Side-chain replacements in an antibody Fv against ribosomal protein eL22

The starting design is an antibody Fv modelled against loops and adjoining helices and strands of eL22, a protein of the eukaryotic large ribosomal subunit. All structures and binding effects described here are computed, not measured.

Target: MSRGGSAGPAGAKGGKKKGATTFTIDCSKPVEDKIMDIASLEKFLQERIKVAGGKPGALGDAVTVSRDKNKITVTSEGPFSKRYLKYLTKKYLKKHNVRDWLRVIASNKERNVYELRYFNIAEKEGEEEE

Starting design: VH: QVQLVQSGAEVKKPGASVKVSCKASGYTFTNSLIHWVRQAPGQGLEWIGYIIVYKGRAHYNQKFKNRVTMTRDTSTSTAYMELSRLRSEDTAVYYCARSSLHNIASPLKIDIWGQGTTLTVSS VL: DIQMTQSPSSLSASVGDRVTITCKASQSNSYFLLSRLNWYQQKPGKAPKLLIYAASSLQSGVPSRFSGSGSGTDFTLTISPVQAEDFATYYCQQASLTHYTFGAGTKLELK

Numbering is sequential along each chain, and binder residues are marked VH or VL. The indole of target Trp101 lies among VH Leu33, Tyr50, Ile52, Leu101 and Pro107 and VL Leu97, with VH Tyr50 also hydrogen-bonding to it. Next door, target Asp100 forms salt bridges with VH Lys55 and Arg57. VL Phe32 rests against target Met36, Tyr92, His96, Val98 and Leu102. Each candidate is made from the incumbent, the best design so far.

VL Tyr31Phe/Phe32Asn/Leu34Ser scores level with the starting design, which remains the incumbent. VL positions 32 and 34 lose their contacts, but VL Phe31 takes over the largely hydrophobic patch that VL Phe32 occupied, and VL Ser30 gains hydrogen bonds. One aromatic ring in CDR-L1 apparently stands in for another.

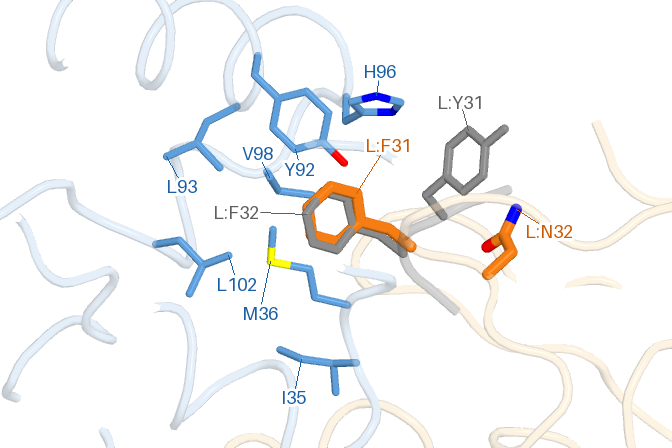
VL Tyr31Phe/Phe32Asn is shown with old side chains in gray, new ones in orange, and target residues including Met36, Tyr92 and His96 in blue. Throughout, dashed lines are the polar contacts of just the one model drawn; the discussion ignores those that don't recur across predictions.

With VH Asn103Ser/Pro107Ile/Lys109Arg, predicted affinity increases, and this candidate becomes the incumbent. VH Ile107 keeps the proline's contact with target Trp101 and also reaches target Ile121. VH Ser103 only grazes the target, and VH Arg109 makes no lasting contact. Added hydrophobic packing is a plausible cause, although no replacement is tested alone.

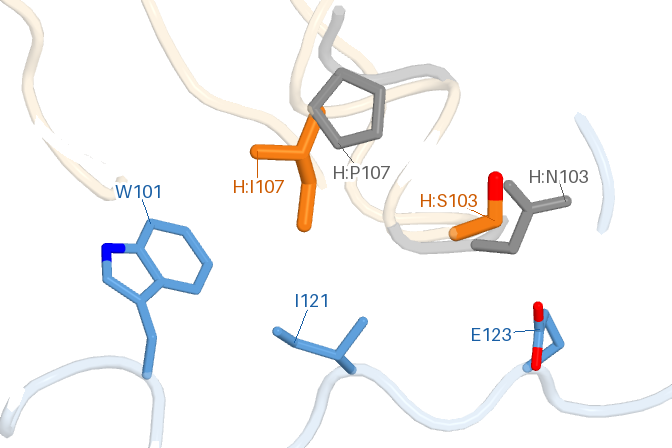
VH Asn103Ser/Pro107Ile appears with target Trp101, Ile121 and Glu123.

VH Leu108Phe with VL Tyr31Thr scores above the incumbent, and both are carried forward. The phenylalanine packs against target Ile35, which the leucine hardly reached. The threonine preserves the contacts that tyrosine makes in the incumbent, including a backbone hydrogen bond to target Asp37. Fuller packing may explain the gain, but either replacement could contribute.

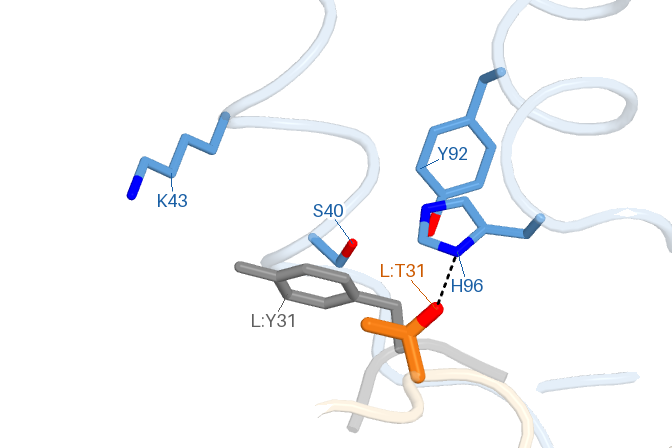
VL Tyr31Thr is drawn with target Ser40, Lys43, Tyr92 and His96.

VH Tyr50Trp is expected to reduce affinity sharply. Tryptophan still lies against target Trp101 but loses the hydrogen bond. VH Lys55 and His59 also lose polar contacts with target Asp100, suggesting that the larger ring disturbs its CDR-H2 neighbors.

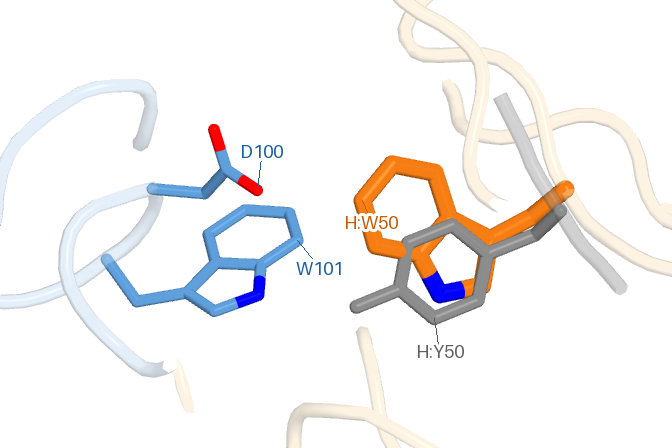
VH Tyr50Trp is shown beside target Asp100 and Trp101.

VH Arg98Tyr leaves predicted affinity essentially unchanged and is not kept. A salt bridge to target Glu129 disappears, while VH Lys55 gains a hydrogen bond to the backbone of target Asp100. The bridge may be worth little, or the changes may cancel.

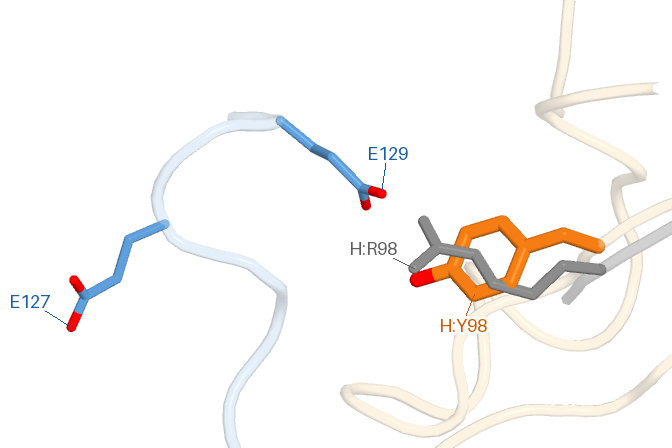
VH Arg98Tyr appears with target Glu127 and Glu129.

VH Gly26Thr/Tyr50Leu/Arg98Ser scores far below the incumbent. VH Leu50 neither packs against nor bonds to target Trp101, and the Fv shifts on the target. VH position 26 makes no steady contact either way, and losing the VH Arg98 salt bridge was tolerated before, so the missing tyrosine is the likeliest cause.

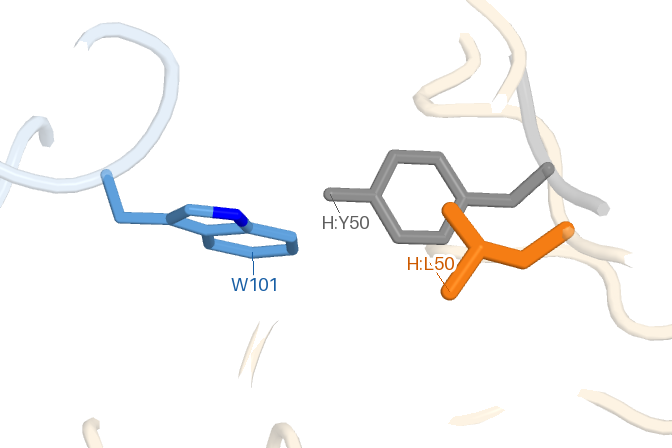
VH Tyr50Leu is drawn beside target Trp101.

VH Ala105Leu is expected to enhance affinity and joins the incumbent. Alanine had no steady contact, whereas leucine brushes target Asp33 and Ile35, which hardly explains the gain. The effect may be indirect: VH Ile104 now meets target Trp101 and VH Lys55 bonds to the backbone of target Asp100, although contacts with target Ile121 and Glu129 lapse.

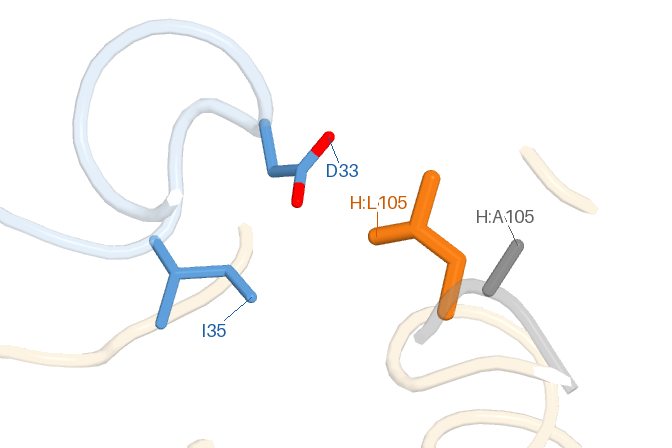
VH Ala105Leu is shown with target Asp33 and Ile35.

For VH Tyr50Phe with VL Thr31Arg, predicted affinity decreases steeply. Phenylalanine retains the packing against target Trp101 but lacks the hydroxyl for the hydrogen bond. In the incumbent, VL Thr31 now hydrogen-bonds to target His96; arginine gives this up and merely skims target Asp37 and Ser40. Either lost bond could matter.

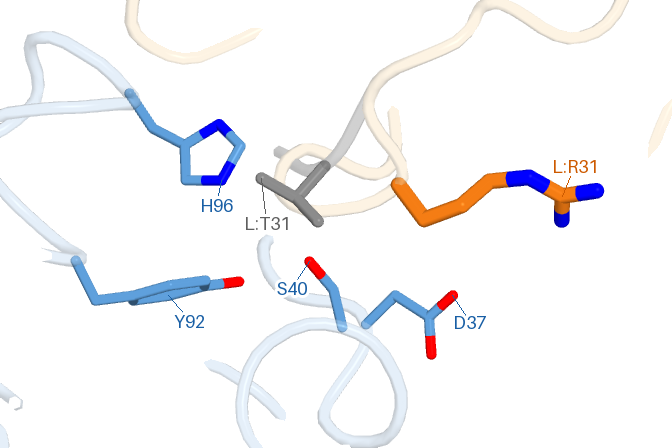
VL Thr31Arg appears with target Asp37, Ser40, Tyr92 and His96.

VL Thr31Val/Leu97Ala scores far below the incumbent. Valine packs against target His96 without hydrogen-bonding to it. VL Leu97 lay against target Ile35, Val98 and Trp101, and alanine retains only glancing contacts. The Fv moves and VH Tyr50 loses its hydrogen bond, suggesting that the leucine's bulk helps seat the interface, though the two effects are not separated.

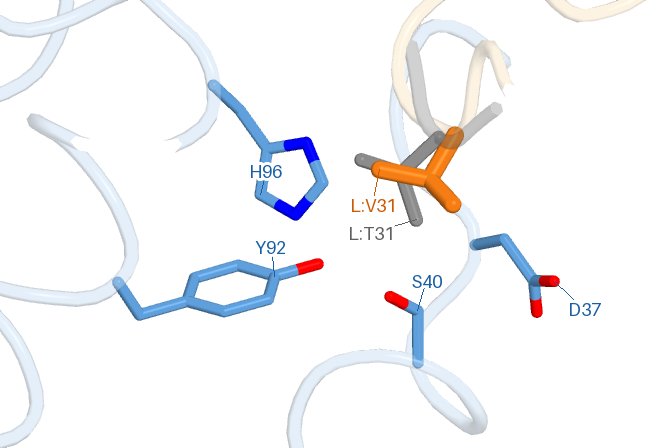
VL Thr31Val is drawn with target Asp37, Ser40, Tyr92 and His96.

Pairing VH His59Tyr with VL Thr31Phe is expected to reduce affinity greatly. Histidine hydrogen-bonds to both target Asn97 and Asp100, whereas tyrosine bonds only to the latter. Phenylalanine trades the bond to target His96 for wider packing and a backbone bond to target Asp37. Added aromatic surface seems a poor substitute for these polar contacts.

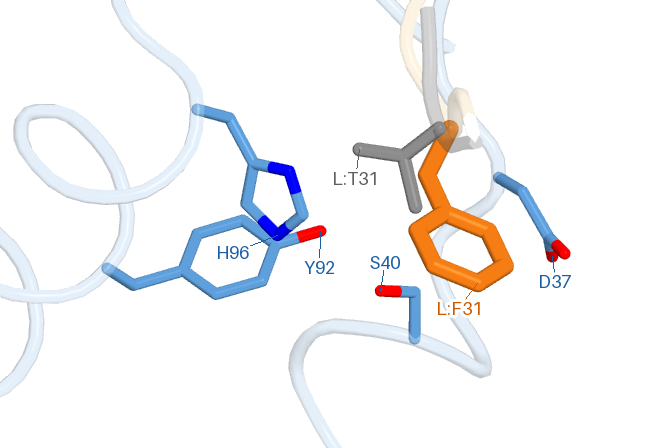
VL Thr31Phe is shown with target Asp37, Ser40, Tyr92 and His96.

With VH Tyr54Asn/Phe108Trp and VL Thr31Ser, predicted affinity decreases. Tryptophan still meets target Ile35, but asparagine loses the tyrosine's packing against target Phe119, and serine bonds to target Ser40 instead of His96. VH Lys55 also releases target Asp100. New contacts with target residues 120 to 122 apparently fail to compensate.

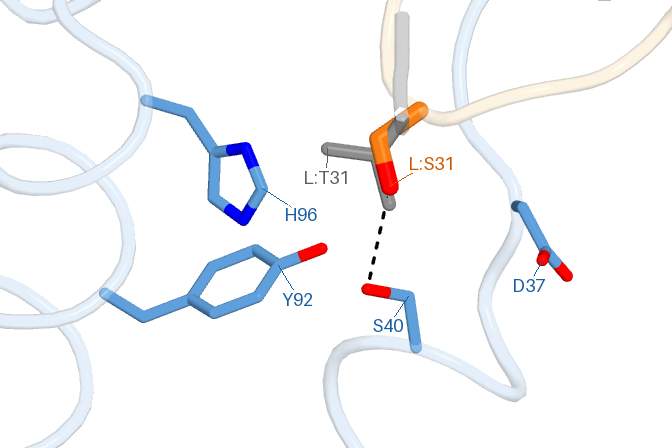
VL Thr31Ser appears with target Asp37, Ser40, Tyr92 and His96.

VH Tyr50Met/Ile52Asn brings a large decrease in predicted affinity. Both original side chains pressed against target Trp101; methionine makes no stable contact, and the polar asparagine scarcely reaches it. Neighboring contacts with target Asp100 and Phe119 also disappear, consistent with a general loosening of CDR-H2.

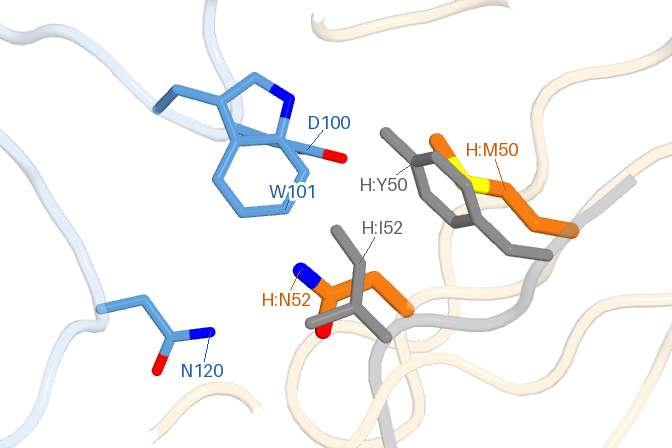
VH Tyr50Met/Ile52Asn is drawn with target Asp100, Trp101 and Asn120.

VH Arg57Tyr scores below the incumbent. The neutral ring cannot reproduce arginine's salt bridge to target Asp100 and makes only slight contact. The VH Lys55 bridge is lost too, as is VH Tyr54 packing against target Phe119. This single replacement suggests that positive charge beside the aspartate matters.

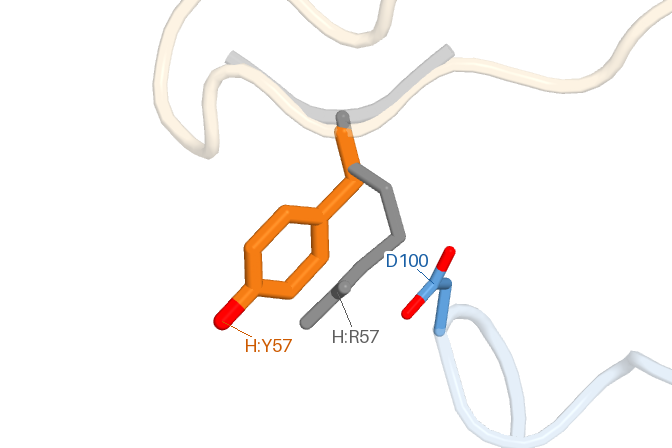
VH Arg57Tyr is shown beside target Asp100.

VH Leu33Phe/Lys55Arg is expected to reduce affinity severely. In the incumbent, the leucine touches target Trp101 and the lysine engages target Asp100 and Phe119. The candidate cannot be placed reliably on the target, so there are no new contacts to explain the result.

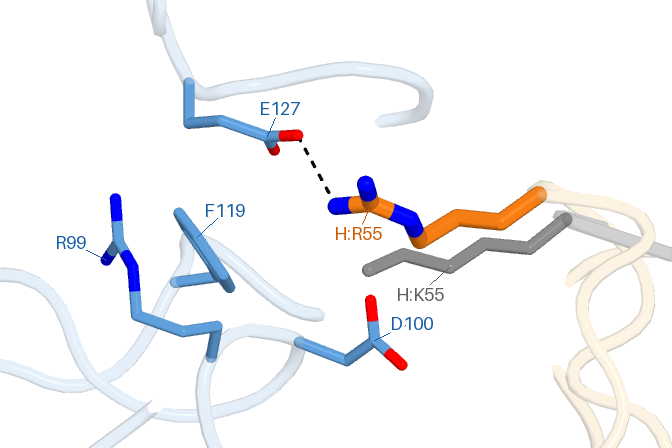
VH Lys55Arg appears with target Arg99, Asp100, Phe119 and Glu127.

The best design of the series carries VH Asn103Ser/Ala105Leu/Pro107Ile/Leu108Phe/Lys109Arg and VL Tyr31Thr. It scores far above the starting design, and its interface is predicted with confidence.

Final design: VH: QVQLVQSGAEVKKPGASVKVSCKASGYTFTNSLIHWVRQAPGQGLEWIGYIIVYKGRAHYNQKFKNRVTMTRDTSTSTAYMELSRLRSEDTAVYYCARSSLHSILSIFRIDIWGQGTTLTVSS VL: DIQMTQSPSSLSASVGDRVTITCKASQSNSTFLLSRLNWYQQKPGKAPKLLIYAASSLQSGVPSRFSGSGSGTDFTLTISPVQAEDFATYYCQQASLTHYTFGAGTKLELK

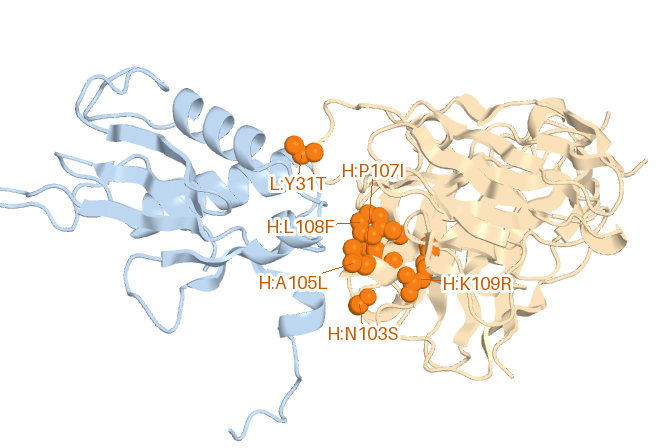
The final complex shows the target in pale blue and the binder in pale orange, with side chains that differ from the start as orange spheres.

The predictions favor a hydrophobic enclosure for target Trp101, built from VH Leu33, Ile52, Leu101, Ile104 and Ile107 and VL Leu97, with VH Tyr50 supplying both a ring and a hydrogen bond. Around target Asp100 they favor positive charge from VH Lys55 and Arg57, plus VH His59, which also bonds to target Asn97. Elsewhere, the preferred design places a CDR-L1 aromatic ring against target Met36 and Tyr92, a small polar VL Thr31 beside target His96, VH Tyr54 against target Phe119, and large nonpolar side chains at VH 105 and 108 near target Ile35.

The changes to avoid are replacing VH Tyr50, since every candidate lacking it scores far lower, and removing the charge at VH 57. Shrinking VL Leu97, making VH 52 polar and enlarging VH 33 or 59 also look unfavorable, although that evidence comes only from combined replacements.